The binder covers a mostly helical surface of a bacterial HEPN domain-containing protein, where aromatic and aliphatic side chains lie beside charged ones. It is a nanobody of 119 residues, with binding loops CDR1, CDR2 and CDR3. Every structure and every effect on binding described here is computed, not measured.

Target sequence: MPMEMTLYEAFLCDPDTRLIRPAQDDTPSIDFKFDGGWRECRIWEGYFDASLILIRKALEEEPRGHNLIFPALFNLRHALEVALKWHIGHAGGVVPKHVGHNLDILISALRQTAYDLDDETTYISDSMLNCISELSLIDPRSVTFRYSTEANGSPIRISPQRWDLLRLYFMVDTLSLWFDGLSDQIDRTWLEQ

Starting nanobody: QVKLQESGGGLVQPGESLTLSCAVSVRDAIIVALGWYRQAPGKQREMVASIFSRGLTYYLDSVKGRFTVSRDNTKNTVKLQMNSLKPEDTAIYYCNADLILDLPLQDYWGQGTQVTVSS

This is the structural model for those sequences.
Amino acid sequence: MPMEMTLYEAFLCDPDTRLIRPAQDDTPSIDFKFDGGWRECRIWEGYFDASLILIRKALEEEPRGHNLIFPALFNLRHALEVALKWHIGHAGGVVPKHVGHNLDILISALRQTAYDLDDETTYISDSMLNCISELSLIDPRSVTFRYSTEANGSPIRISPQRWDLLRLYFMVDTLSLWFDGLSDQIDRTWLEQ
Amino acid sequence: QVKLQESGGGLVQPGESLTLSCAVSVRDAIIVALGWYRQAPGKQREMVASIFSRGLTYYLDSVKGRFTVSRDNTKNTVKLQMNSLKPEDTAIYYCNADLILDLPLQDYWGQGTQVTVSS
């Protein structure tokens, strides 16, 4: 009769071990049964938050924290993609068919959708969209920050080779805050028509 | 409109302390960063300390450990606690805010407050 069980014996010897257990009433839990509207808005906020948390951690733990920058940039790339798609729809547009992961297509669609809504619009920031397009040039297919090599085995190269982390944090925070306010700007434009 | 109003400068002896304060009056703006820059005679303006929207702080290396930037959310005020002041800290100190309004990111500046450290 075992006197103590290891974590291996308790969880990993059993071939029926599950990753997912439904929450008990008094345990920390996440509830996935929200309405779609609120969940969709918060998904891209979550990816921005994750990117900023990781960059901040890298700043606080230099140089040991630098391995966190690839997942930070992956989360940033995904946050931008989802935020652009959501705001195109919010402004009355349709996300282009076959967009894949192409941020420049989404940027163009957002500009056109905002122009169709109000041809004198000033809330679509050229400087913010240029920052997004800069990232699109570095990671055009959403693979640069996920893998160390191309499909053919060649190393993925990133230019410029060295990035200022404090400036990166400031710019990502600015992008996150700009998207937070963009929906309100679009709403005001609807109300003025 | 945006208004930045500084206070707390003055003349002190080396090793003494000062607290600078900046009241930020703004409507319908998202504050990305609040901070302090300084400019000594004949020198370029340099960032001394900043606090970002999510609480990350930055400090110039020469003031790290001596200066503390903080934000009072109830009064929309940024403060710079300056301890162990040295003659090389003598400068005009400017409050700076990076804001998002209806337009892209813009920065705003206070009038400046003189800090003089003399032996």

Positions are numbered sequentially along each chain, not by an antibody scheme. All changes are in the binder, and each mutant is built on and compared with the current lead, initially the starting nanobody.

## Positions 53 and 58

What happens with S to I at position 53 and Y to V at position 58, both in CDR2? Predicted binding is far weaker. In the current lead, S53 hydrogen-bonds to target D173 and Y58 rests against target L166, but the mutant cannot be placed reliably. Isoleucine lacks the hydroxyl and valine the ring's reach, so either loss could matter.

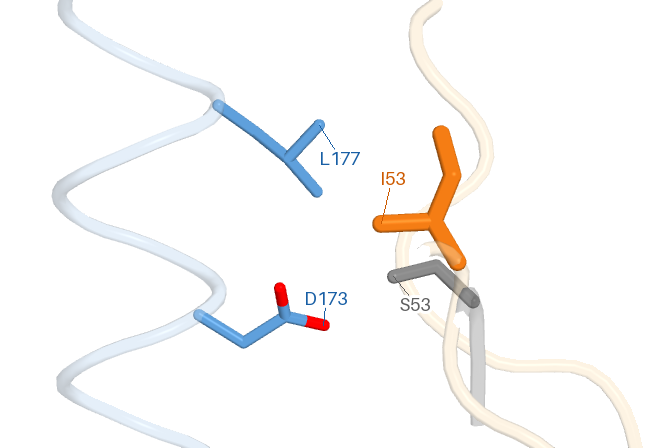
S to I at position 53 near target D173 and L177, with the old side chain gray, the new one orange and target residues blue. Throughout, dashed lines are the polar contacts of just the one model drawn; a bond that most other predictions lack is treated as absent in the text.

## Position 56

How does L to F at position 56 in CDR2 fare? Predicted affinity is higher. Leucine touches target R56 and Y169, while phenylalanine keeps both and also reaches L59 and E60. Binder Y58 gains contact with target L59 too. The broader ring probably covers this patch more fully. This mutant becomes the current lead.

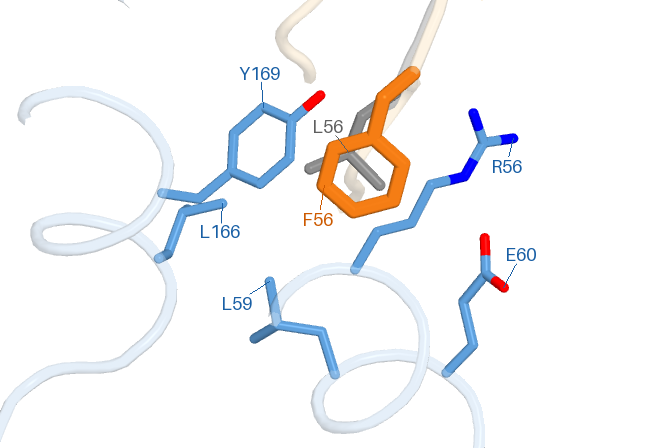
L to F at position 56, with target R56, L59, E60, L166 and Y169.

## Position 106

Does Q to R at position 106 in CDR3 matter? It is predicted to be neutral. Neither side chain keeps in touch with the target, so the added charge apparently finds no partner. Q106 stays.

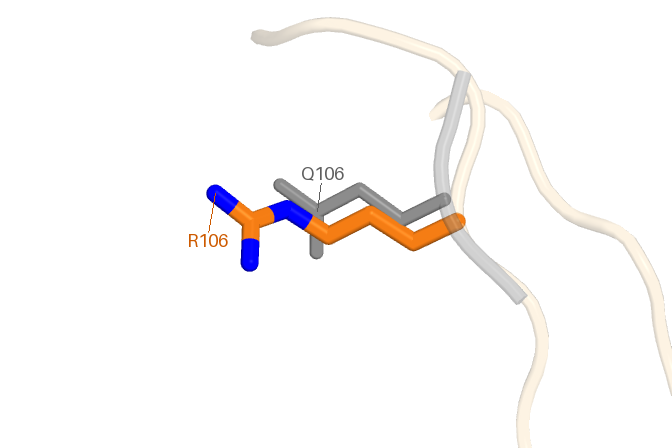
Q to R at position 106, with no target residue near enough to draw.

## Positions 52 and 56

What about F to L at position 52 with F to W at position 56? The mutant is far less likely to bind, by the model, and has no dependable placement. In the current lead, binder F52 lies against target L166, Y169 and F170. Leucine may underfill that hydrophobic site, or tryptophan may crowd the patch F56 covers. Neither change is kept.

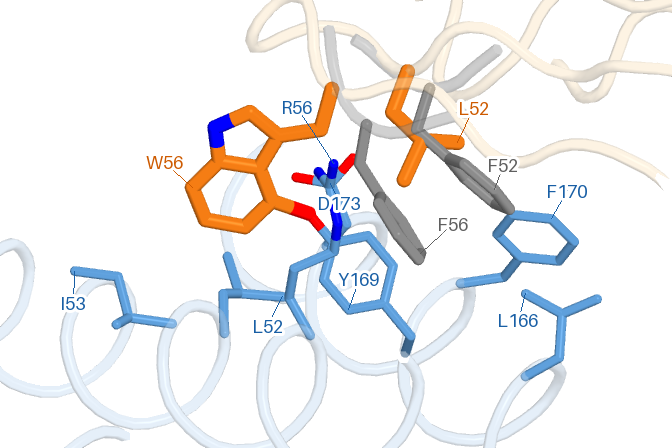
F to L at position 52 and F to W at position 56, with target L52, I53, R56, L166, Y169, F170 and D173.

## Position 105

What follows from L to Q at position 105 in CDR3? The change is predicted to be strongly deleterious. Leucine sits against target F170 and T174, whereas the mutant's position on the target is uncertain. A polar amide is probably a poor substitute beside the F170 ring, so L105 remains.

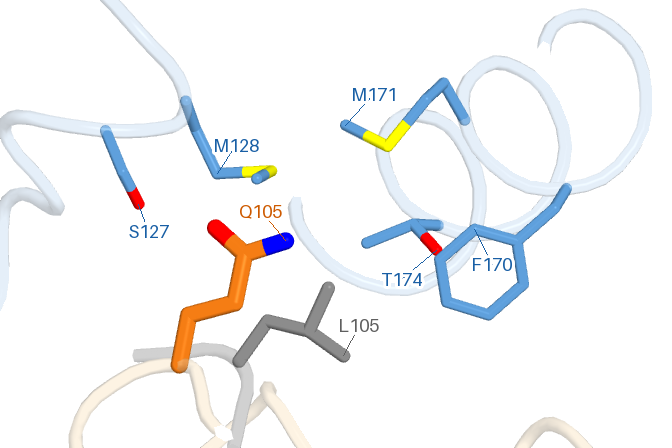
L to Q at position 105, laid onto the earlier design's pose, with target S127, M128, F170, M171 and T174.

## Position 56 again

And F to V at position 56? Predicted affinity is much lower, and no trustworthy complex emerges. Short, branched valine probably cannot span the target surface from R56 to Y169. The order of phenylalanine, then leucine, then valine suggests that reach matters here. F56 stays.

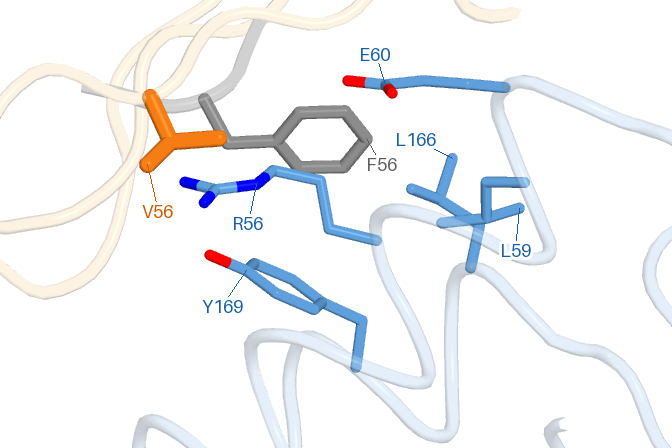
F to V at position 56, with target R56, L59, E60, L166 and Y169.

## Positions 98 and 107

What do D to Y at position 98 and D to E at position 107 do in CDR3? Together they are predicted to be beneficial. Residue 98 touches target F170 before and after, residue 107 has no lasting contact either way, and binder Y58 loses target L59. A ring plausibly suits F170 better than a carboxylate does, but neither change is tested alone. Both enter the current lead.

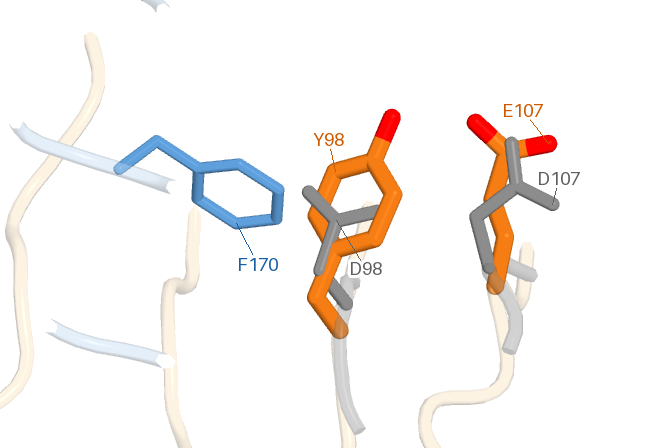
D to Y at position 98 and D to E at position 107, with target F170.

## Position 32

Does V to T at position 32 in CDR1 make a difference? Predicted binding is about the same. Valine touches target F170, T174 and L177, while the similarly shaped but more polar threonine retains only L177. The lost contacts seem to cost little. V32 is retained.

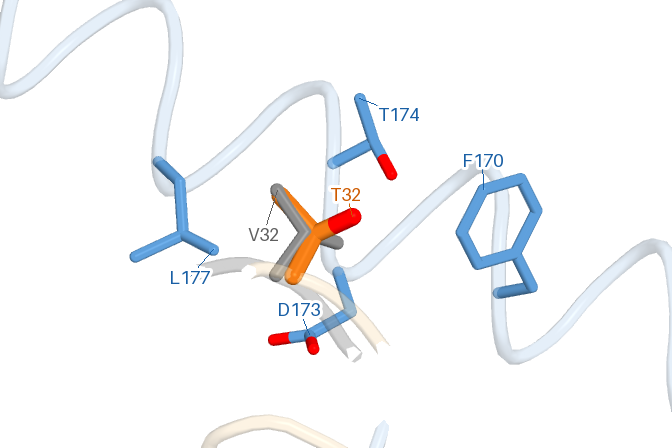
V to T at position 32, with target F170, D173, T174 and L177.

## Position 104

What comes of P to I at position 104 in CDR3? Predicted binding is far stronger. Proline only grazes target S125 and S127, and isoleucine makes no persistent contact. Next door, however, binder L103 gains a backbone hydrogen bond to target W178 and contacts with G181 and L182. Removing proline's backbone constraint may let the loop settle against this helix. The mutant is now the current lead.

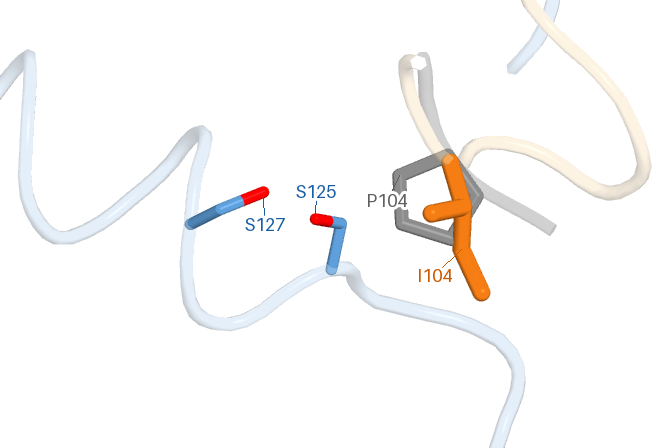
P to I at position 104, with target S125 and S127.

## Position 103

How does L to V at position 103 in CDR3 compare? Predicted affinity is lower. Leucine nestles among target Y123, W178, G181, L182 and Q185. Valine keeps only the Y123 contact and the backbone hydrogen bond to W178, suggesting it is too short to fill the site. Binder framework residue M47 also loses target L166. L103 stays.

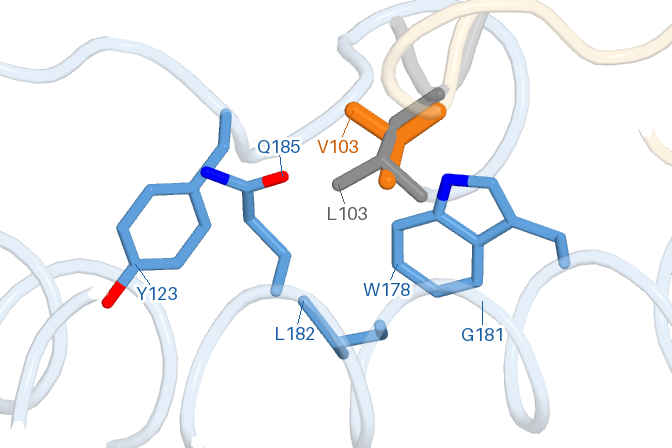
L to V at position 103, with target Y123, W178, G181, L182 and Q185.

## Positions 32 and 58

What is the effect of V to Q at position 32 with Y to T at position 58? The pair is predicted to be deleterious. Glutamine keeps valine's contacts and adds hydrogen bonds to target D173 and the F170 backbone, and T58 still touches target L166. Yet binder A33, M47 and I100 lose target F170, L166 and W178, respectively. The new bonds may not repay the looser packing, though either change could be responsible. Both are dropped.

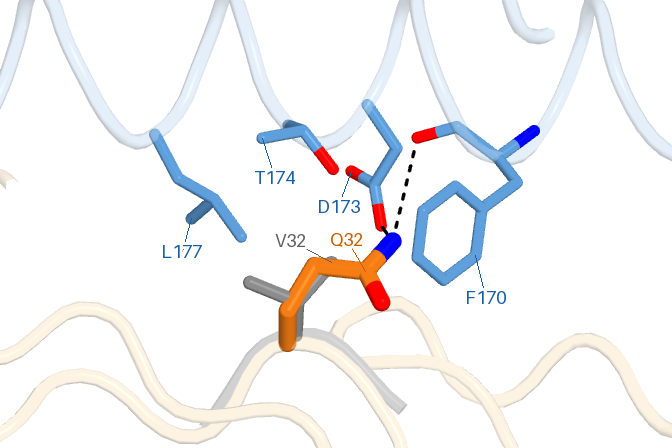
V to Q at position 32, with target F170, D173, T174 and L177.

## Positions 54 and 105

What happens with R to K at position 54 in CDR2 and L to D at position 105? Predicted binding is much weaker. Arginine forms salt bridges with target D49 and D173, hydrogen-bonds to S176 and touches L52; lysine keeps only D49 and L52. Residue 105 leaves target F170 and T174, instead hydrogen-bonding to S127 and touching M128. This echoes the glutamine result at 105, but this mutant alone cannot separate the changes. The current lead stands.

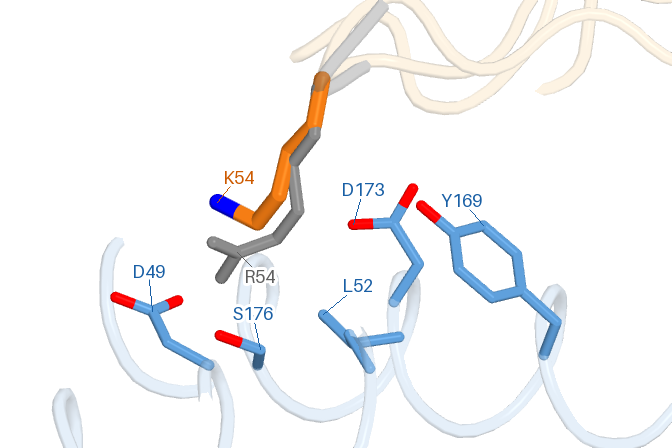
R to K at position 54, with target D49, L52, Y169, D173 and S176.

## Position 103 again

What about L to A at position 103? The mutant is less likely to bind, by the model. Alanine retains target Y123 and makes backbone hydrogen bonds to W178 and now S125, but gives up leucine's packing with W178, G181, L182 and Q185. Binder M47 again loses target L166. As with valine, backbone bonding seems unable to replace bulk, and L103 remains.

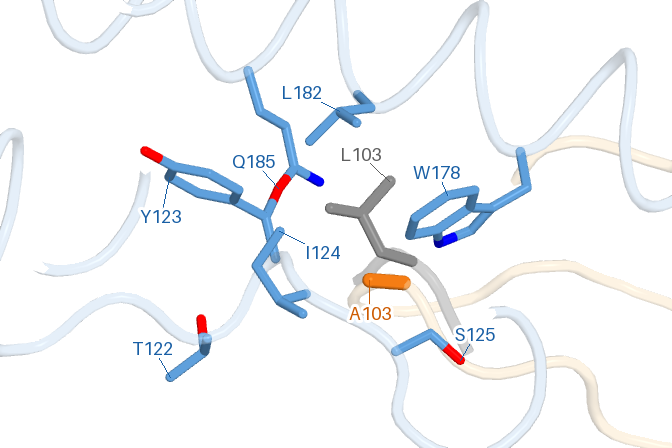
L to A at position 103, with target T122, Y123, I124, S125, W178, L182 and Q185.

## Position 102

Does D to Q at position 102 in CDR3 shift anything? Predicted affinity is essentially unchanged. Aspartate has no stable target partner and glutamine merely brushes target Y123, so the charge seems unimportant. D102 stays.

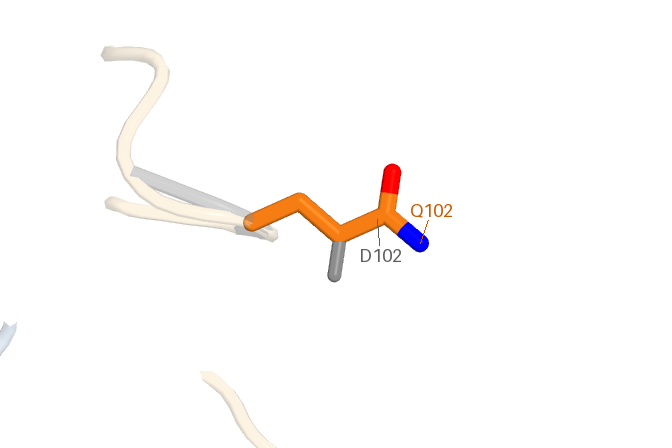
D to Q at position 102, with no target residue near enough to draw.

## Position 54

What does R to K at position 54 do alone? It is predicted to be neutral. Lysine again keeps target D49 and L52 while losing D173 and S176, so those extra arginine bonds appear dispensable. This points to D105 as the main cause of the earlier pair's large predicted loss. R54 is retained.

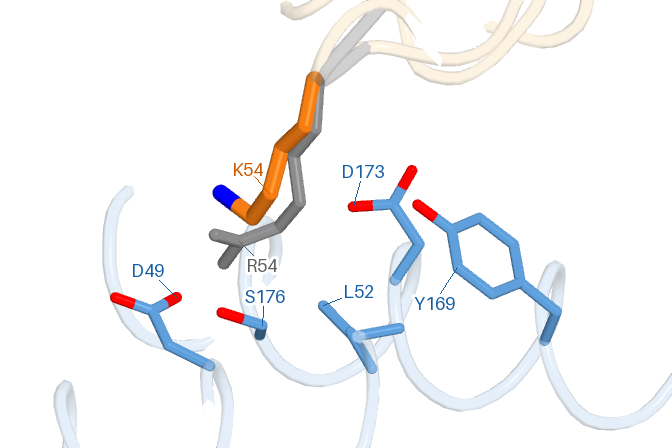
R to K at position 54 alone, with target D49, L52, Y169, D173 and S176.

## What the target wants

The best design carries L to F at position 56, D to Y at position 98, P to I at position 104 and D to E at position 107. Its predicted binding is far stronger than the starting nanobody's, and its interface is modelled with confidence.

Final nanobody: QVKLQESGGGLVQPGESLTLSCAVSVRDAIIVALGWYRQAPGKQREMVASIFSRGFTYYLDSVKGRFTVSRDNTKNTVKLQMNSLKPEDTAIYYCNAYLILDLILQEYWGQGTQVTVSS

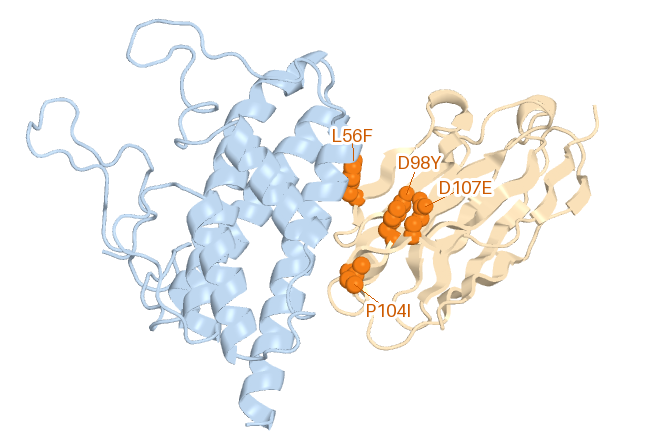
The final complex, with the target pale blue, the binder pale orange and side chains that differ from the start as orange spheres.

The predictions favor hydrophobic coverage of target L166, Y169, F170, L177 and W178, supplied by binder I30, V32, A33, M47, F52, Y58, Y98, I100, L103 and L105. They favor phenylalanine at 56, leucine at 103 and 105, and isoleucine over proline at 104, probably for the loop shape it allows. At 54, either arginine or lysine pairs with target D49.

Binder F52, Y58 and S53, which hydrogen-bonds to target D173, are sensible to keep, although they are only changed in pairs. Y98 is likewise supported only alongside E107. Threonine at 32, glutamine at 102 and arginine at 106 make little predicted difference. The predictions argue against shrinking residues 56 or 103, putting a polar or acidic side chain at 105, and trading hydrophobic packing for extra hydrogen bonds.